# Engineering a nanobody against a HigA family antidote protein

The target, a bacterial addiction module antidote protein of the HigA family: MHIPANRPPTHPGKILKEEFLILMGITQQELANQLKMSYQRISEIVNEKRGISESTALRLAKFFDTSVEFWFNLQRACNLYYAQKKNLKY

The starting nanobody: QVQLVESGGGLVQPRGSLRLSCAASGFISSIRAISWYRQAPGKEREMVSTILIRNDFKNYSDSVKGRFTISRDNAKNTVYLHMNSLKPEDTAVYYCNAKSYYYYPWGQGTQVTVSS

Predicted complex (target, then binder):
Amino acid sequence: MHIPANRPPTHPGKILKEEFLILMGITQQELANQLKMSYQRISEIVNEKRGISESTALRLAKFFDTSVEFWFNLQRACNLYYAQKKNLKY
Amino acid sequence: QVQLVESGGGLVQPRGSLRLSCAASGFISSIRAISWYRQAPGKEREMVSTILIRNDFKNYSDSVKGRFTISRDNAKNTVYLHMNSLKPEDTAVYYCNAKSYYYYPWGQGTQVTVSS
């Protein structure tokens, strides 16, 4: 996995919003209903306040017909970037 | 590559009906969703309806909900937009767009004109 040294990778919530919801005309409420998840949890993900859990990744992959790894890798890149940034302070 | 060809546009009177077709060819197994957009002169292109190919989930913009229906025929690799109760405000060039794994091709468009 490649992690940019100078800027954070794109949050999976931004990808969900811009590459899926906006392009397909699906509202956050409609997605919440389809995934059997609360609107608040979807909104927090889309606004980059919450990451994508394993359960959420499975639901997104099934609904949008992506691989589960697509969502896992986006989240993992963010997690590794911030972990590396903390380690470099030593 | 994926190619999309729209057809079925034309001139129709208010409250009339039309069926638009979006025929897909090429690497069609990569298509996850087909959307219809429309663009009236001087206006921005707007989403009309989307169908997700694998689970058949369908959505519509508020302006067409209840009047338009999206459907597909897998044997013909074709997505349809059934337009009923047409209004002059529906006059536009209608485009289909595929959300594929690698890129989002557009068709060339088909003109729909609702006389007033």
């Amino acid at each position: 996995m490649h992690i940019p040294a100078n800027r954070p990778p794109t949050h999976p919530g931004k990808i969900l919003k811009e590459e899926f919801l906006i392009l397909m005309g699906i509202t956050q409420q409609e997605l919440a209903n389809q995934l059997k998840m609360s609107y608040q949890r979807i909104s927090e993900i889309v606004n980059e306040k919450r990451g994508i859990s394993e359960s959420t990744a499975l639901r997104l992959a099934k609904f949008f017909d992506t691989s589960v790894e697509f969502w896992f890798n986006l989240q993992r890149a963010c997690n590794l970037y911030y972990a590396q940034k903390k380690n470099l302070k030593y | 590559q994926v190619q999309l060809v729209e057809s079925g546009g034309g001139l129709v009177q208010p409250r009339g009906s039309l069926r638009l077709s979006c025929a897909a060819s090429g690497f069609i197994s990569s298509i996850r969703a087909i959307s219809w957009y429309r663009q009236a002169p001087g206006k921005e292109r707007e989403m009309v309806s989307t169908i997700l190919i694998r689970n058949d989930f369908k959505n519509y913009s508020d302006s067409v909900k209840g009047r338009f229906t999206i459907s597909r025929d897998n044997a013909k690799n074709t997505v349809y937009l059934h337009m009923n109760s047409l209004k002059p405000e529906d006059t536009a060039v209608y485009y289909c767009n595929a959300k594929s794994y690698y890129y989002y091709p557009w068709g060339q468009g088909t003109q729909v004109t609702v006389s007033s």

The site combines the target's helical residues Leu23, Met24, Glu30, Gln34, Phe63 and Phe64 with its loop residues Gly25, Ile26, Asp65 and Thr66. The nanobody meets it with all three CDRs and with framework residues Tyr37 and Met47. Numbering runs sequentially along each chain and follows no antibody scheme.

All structures and outcomes here come from computer prediction, not measurement, and real binding may differ. Each mutant is built from and compared with the template, the best design up to that point.

## 1. R54F/F57N/N59S

Compared with the starting template, R54F/F57N/N59S is predicted to reduce affinity greatly. In the template's CDR2, Arg54 forms a salt bridge with target Asp65, Phe57 lies against target Ile26, Gln34 and Phe63, and Asn59 hydrogen-bonds to the target backbone at Met24 and Gly25. The mutant cannot be placed reliably. It gives up a charge, a ring at position 57 and an amide at position 59 together, so no single change can be blamed.

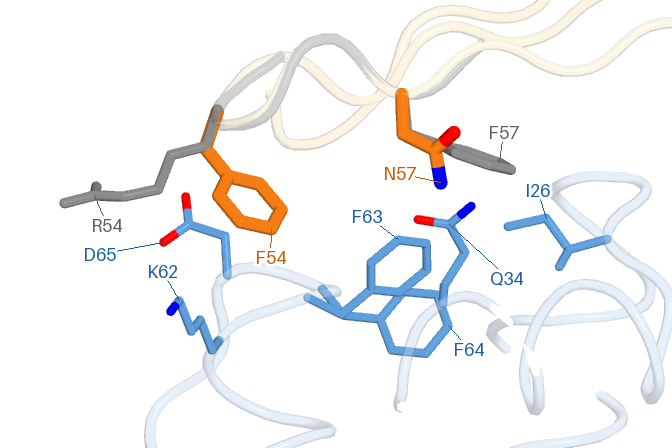
R54F and F57N, laid onto the template's pose near target Ile26, Gln34, Phe63 and Asp65, with old side chains gray, new ones orange and target residues blue. Here and below, any dashes link polar atoms that lie close in one sampled model; the text counts only contacts that most of the models share.

## 2. A33G/R54K/F57Y

Against the template, A33G/R54K/F57Y wins on predicted binding. The nanobody's Tyr57 keeps the old ring's contacts and adds a hydrogen bond to target Glu30. Its Lys54 still touches target Asp65, without a salt bridge in this model, while Gly33 in CDR1 gives up a marginal contact with target Met24. In CDR3, Lys99 trades contact with target Phe20 for Leu23. The new hydroxyl is a plausible source of the gain, though it is not isolated. This mutant becomes the template.

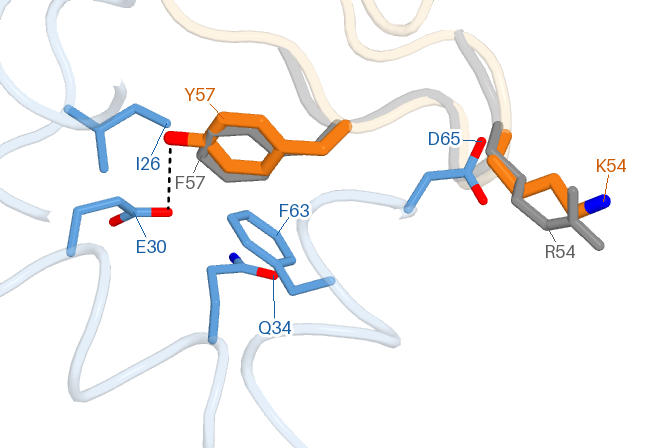
F57Y and R54K with target Ile26, Glu30, Gln34, Phe63 and Asp65.

## 3. Y104E

Y104E is expected to be a worse binder than the template. Tyr104 in CDR3 rests against target Leu23. Glutamate loses that contact and brings a negative charge close to target Glu19, so repulsion between the carboxylates is a reasonable explanation. The template stands.

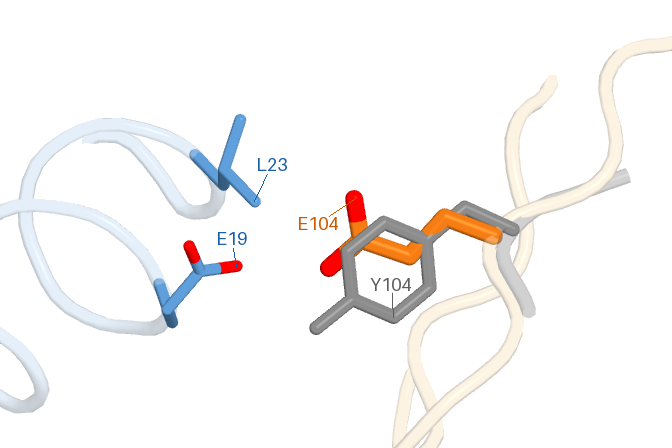
Y104E beside target Glu19 and Leu23.

## 4. N59R

N59R is predicted to bind far more weakly than the template. The short amide of the nanobody's Asn59 hydrogen-bonds to the target backbone at Met24 and Gly25, and with arginine the model finds no dependable arrangement. Arginine also donates hydrogen bonds, but is probably too long to make these ones. Asn59 stays.

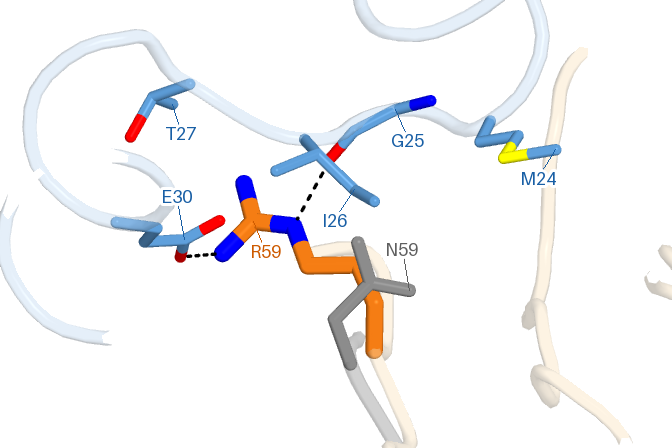
N59R near target Met24, Gly25, Ile26, Thr27 and Glu30.

## 5. K99H

Against the template, K99H is predicted to come out ahead on binding. In the template, Lys99 of CDR3 touches target Leu23 and Met24 and hydrogen-bonds to the Leu23 backbone. Histidine keeps both contacts but loses the bond, so the contacts alone do not explain the gain. A compact, mostly neutral ring may suit these nonpolar neighbours better than a flexible, charged chain. His99 joins the template.

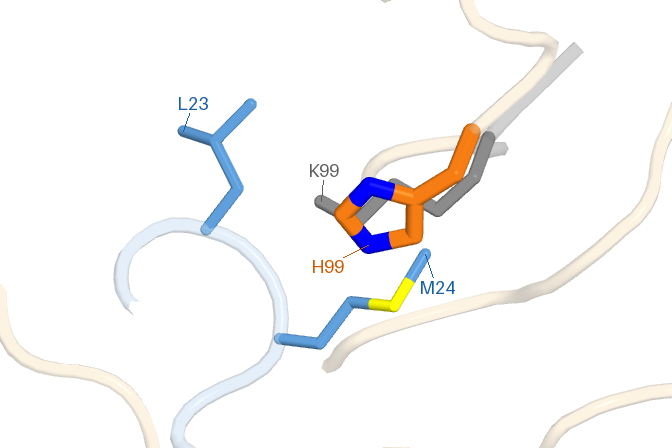
K99H against target Leu23 and Met24.

## 6. L52V/H99W/Y101L

L52V/H99W/Y101L is modelled as a much worse binder than the template. The nanobody's Leu52 bridges target Met24 and Phe63, its His99 meets target Leu23 and Met24, and its Tyr101 has no consistent partner. The mutant's placement is uncertain. Valine may fall short and tryptophan may crowd the surface, but these effects cannot be separated. None of the changes is kept.

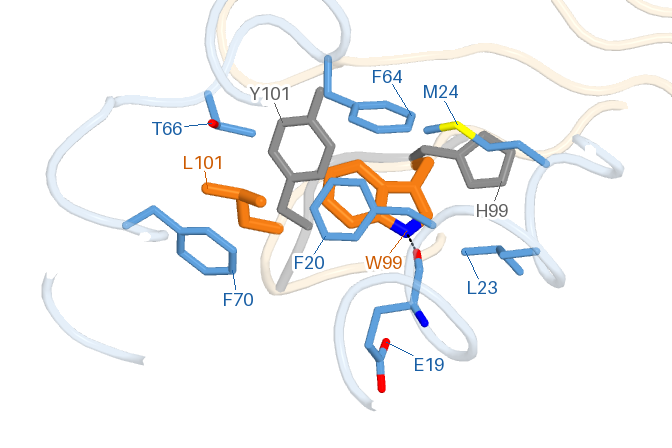
H99W and Y101L near target residues including Phe20, Leu23, Met24 and Phe64.

## 7. L52D/Y57G/Y101D

Relative to the template, L52D/Y57G/Y101D is expected to lower affinity sharply, and it yields no trustworthy complex. Aspartate puts a charge where the nanobody's Leu52 met target Met24 and Phe63, while glycine removes the Tyr57 ring and its bond to target Glu30. Either could disrupt CDR2's hold on this largely hydrophobic patch, and the part played by Y101D is unknown. The template is retained.

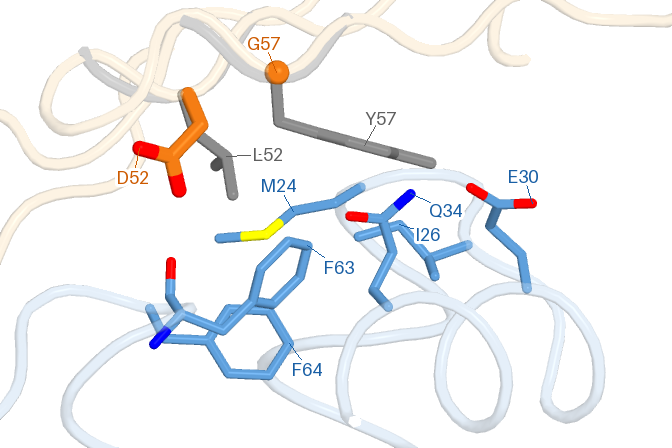
Y57G and L52D, laid onto the template's pose near target Met24, Ile26, Glu30, Gln34 and Phe63.

## 8. T50I/Y101D/Y104K

Against the template, T50I/Y101D/Y104K loses heavily on computed binding. Thr50 in CDR2 both touches target Met24 and hydrogen-bonds to its backbone. Isoleucine keeps the contact but has no hydroxyl for the bond, and the nanobody's Asn59 loses its own bond to that backbone. In CDR3, neither Asp101 nor Lys104 engages the target steadily. The lost hydrogen bonds are the likeliest cause, although T50I is not tested alone. The mutant is set aside.

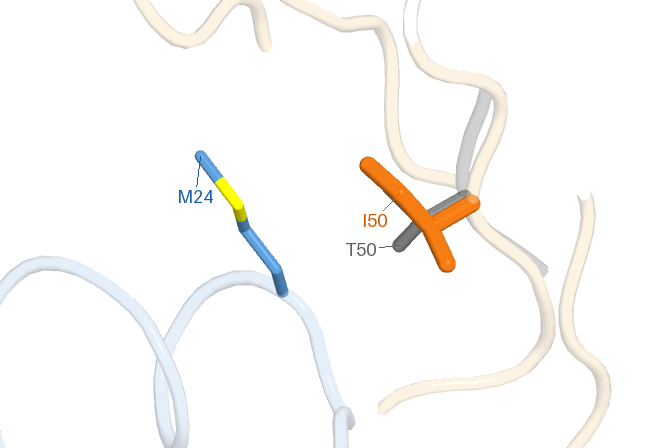
T50I beside target Met24.

## 9. T50R/L52P/Y104R

T50R/L52P/Y104R is expected to bind far less well than the template, and its position on the target is unresolved. A long, charged arginine replaces the nanobody's small Thr50 beside target Met24. Proline may distort CDR2 where Leu52 reached target Met24 and Phe63. The Tyr104 ring that touched target Leu23 also goes, leaving the individual costs unknown. The template stays.

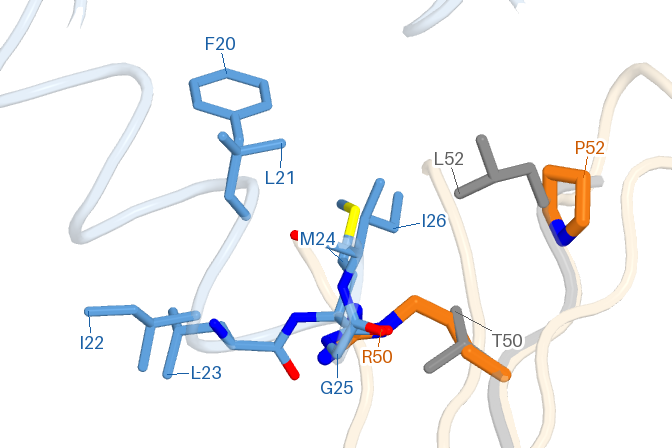
L52P and T50R, laid onto the template's pose along target Phe20 to Ile26.

## 10. N55K

N55K, compared with the template, is predicted to weaken binding greatly. Asn55 in CDR2 hydrogen-bonds to the backbone of target Phe63. Lysine still touches that residue but no longer makes the bond. As at nanobody position 59, a short amide seems to supply a geometry that a long basic side chain cannot. Asn55 is kept.

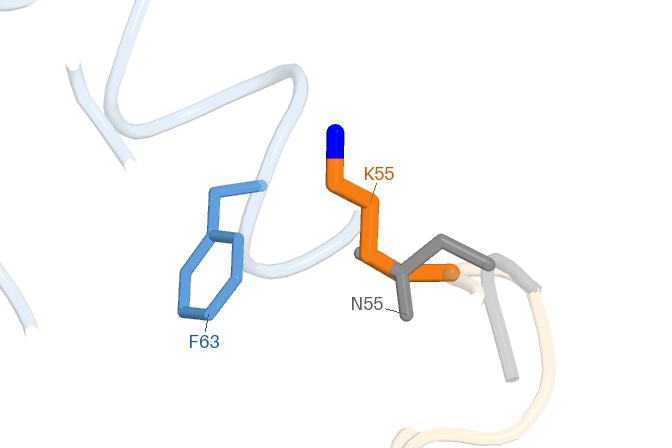
N55K beside target Phe63.

## 11. L52S/Y57F/Y104R

Against the template, L52S/Y57F/Y104R loses on predicted binding. The nanobody shifts on the target: its Ser52 now meets target Leu23 and Met24, and its Phe57 meets target Met24 and Gly25. Both leave target Phe63, and the bond to target Glu30 disappears. The nanobody's Arg104 gains a salt bridge with target Glu19, and its Arg32 and Lys54 find new contacts, but framework Tyr37 and Met47 lose theirs. The new interactions apparently do not repay the loss of the original fit, and the template remains.

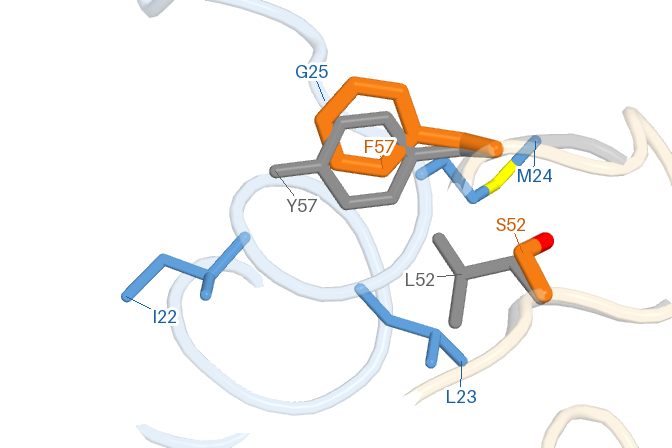
Y57F and L52S near target Ile22 to Gly25, with the template laid onto the mutant's pose.

## 12. S35T

S35T is expected to be a neutral change for binding. Serine and threonine at this CDR1 position both only graze target Leu23 and Met24, so the extra methyl group seems to find little to do. The nanobody's Tyr104 picks up a contact with target Glu19, without evident benefit. The template keeps Ser35.

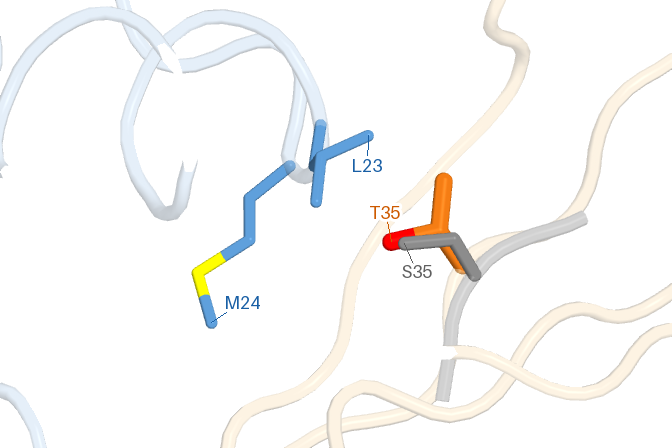
S35T near target Leu23 and Met24.

## 13. Y57H

Compared with the template, Y57H is predicted to cut affinity steeply. The nanobody's His57 still hydrogen-bonds to target Glu30 and touches target Gln34 and Phe63, but no longer reaches Ile26. Framework Met47 also loses contact with target Met24. The hydrogen bond is therefore not enough, and the larger, more hydrophobic tyrosine ring probably matters too. Tyr57 stays.

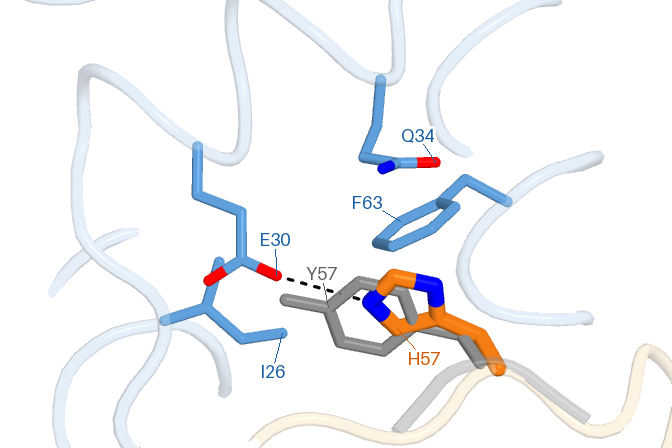
Y57H among target Ile26, Glu30, Gln34 and Phe63.

## 14. S35M/T50W/K54R

Against the template, S35M/T50W/K54R loses on modelled binding by a wide margin, with no credible docked structure. The nanobody's Ser35 and Thr50 are small residues facing target Met24, and enlarging both may hold the proteins apart. Tryptophan also removes the threonine hydroxyl. K54R is a less likely culprit, since arginine pairs with target Asp65 in the starting design. The template is unchanged.

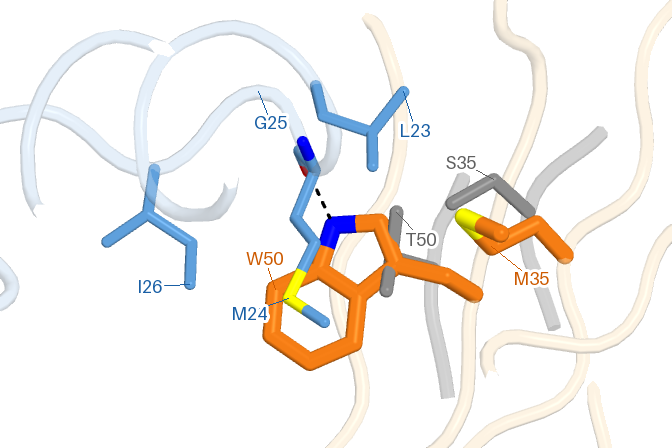
T50W and S35M near target Leu23, Met24, Gly25 and Ile26.

## 15. K54A/Y101R/Y104A

K54A/Y101R/Y104A is expected to be a better binder than the template. The nanobody's Lys54, here modelled in a salt bridge with target Asp65, gives way to an alanine that keeps only simple contact. In CDR3, Ala104 gives up the contact with target Leu23, and Arg101, like the tyrosine before it, has no steady partner. The contacts do not explain the gain, and no single change can take credit. The result does suggest that the salt bridge and the Tyr104 ring are dispensable. This mutant becomes the template.

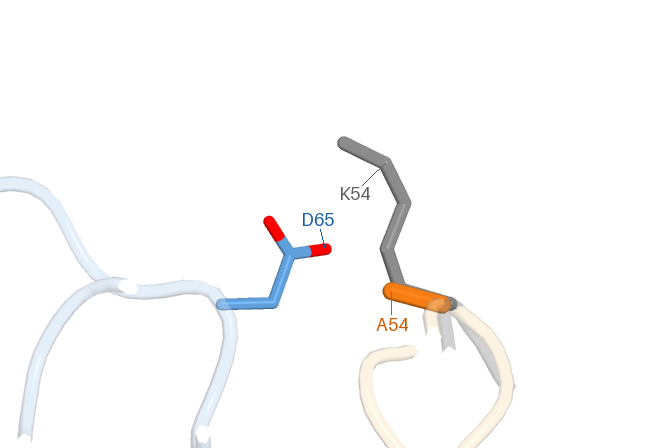
K54A beside target Asp65.

## 16. R32K/Y57L/H99I

R32K/Y57L/H99I is predicted to have far lower affinity than the template, and cannot be positioned with confidence. In the template, Arg32 of CDR1 hydrogen-bonds to the backbone of target Asp65 and lies against Asp65 and Thr66. Lysine keeps the charge but lacks the flat guanidinium group. Leucine cannot supply Tyr57's bond to target Glu30, and isoleucine changes the shape facing target Leu23 and Met24. Any of these may contribute, and the template stands.

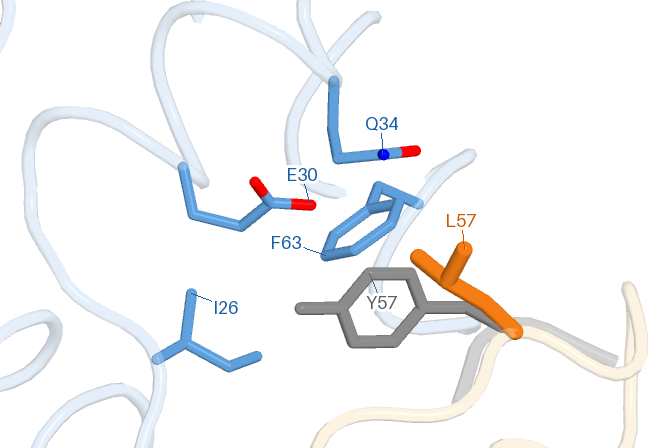
Y57L, laid onto the template's pose among target Ile26, Glu30, Gln34 and Phe63.

## What the target wants from a binder

The best design overall is mutant 15: QVQLVESGGGLVQPRGSLRLSCAASGFISSIRGISWYRQAPGKEREMVSTILIANDYKNYSDSVKGRFTISRDNAKNTVYLHMNSLKPEDTAVYYCNAHSRYYAPWGQGTQVTVSS

It carries A33G, R54A, F57Y, K99H, Y101R and Y104A. Its interface is modelled with confidence, and it is predicted to bind far better than the starting nanobody.

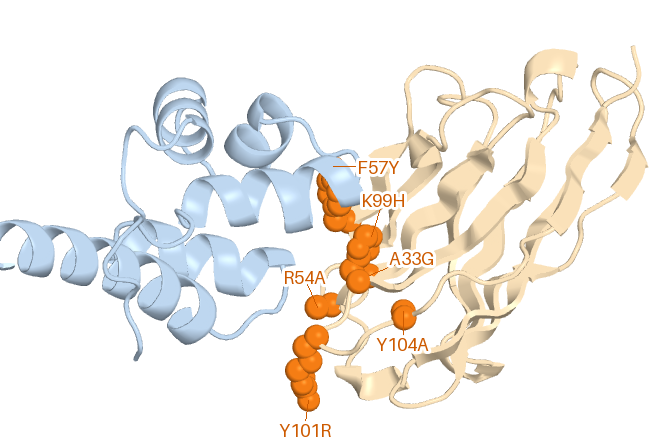
The final complex, with the target pale blue, the nanobody pale orange and side chains that differ from the start as orange spheres.

The predictions favor a binder that covers the target's hydrophobic Leu23, Met24, Ile26 and Phe63 while hydrogen-bonding to the backbone around them. CDR2 carries most of this interface. It does best with short polar side chains for the backbone bonds: Thr50 to target Met24, Asn55 to target Phe63, and Asn59 to target Met24 and Gly25. Its Leu52 supplies nonpolar bulk, and its Tyr57 combines a broad ring with a hydroxyl for target Glu30. Single changes support Asn55, Asn59 and Tyr57, whereas the case for Thr50 and Leu52 rests on combined changes.

In CDR3, histidine is favored over lysine at position 99, against target Leu23 and Met24. The nanobody's Arg32 and Tyr37 add further backbone bonds, and its Met47 covers target Met24 and Gly25, though none is tested alone. Nanobody positions 54, 101 and 104 appear more forgiving.

The predictions argue against long basic side chains in place of the nanobody's Asn55 and Asn59, a smaller residue at its position 57, a negative charge near target Glu19, and probably extra bulk at nanobody positions 35 and 50. They favor a close fit and intact backbone hydrogen bonds over added salt bridges.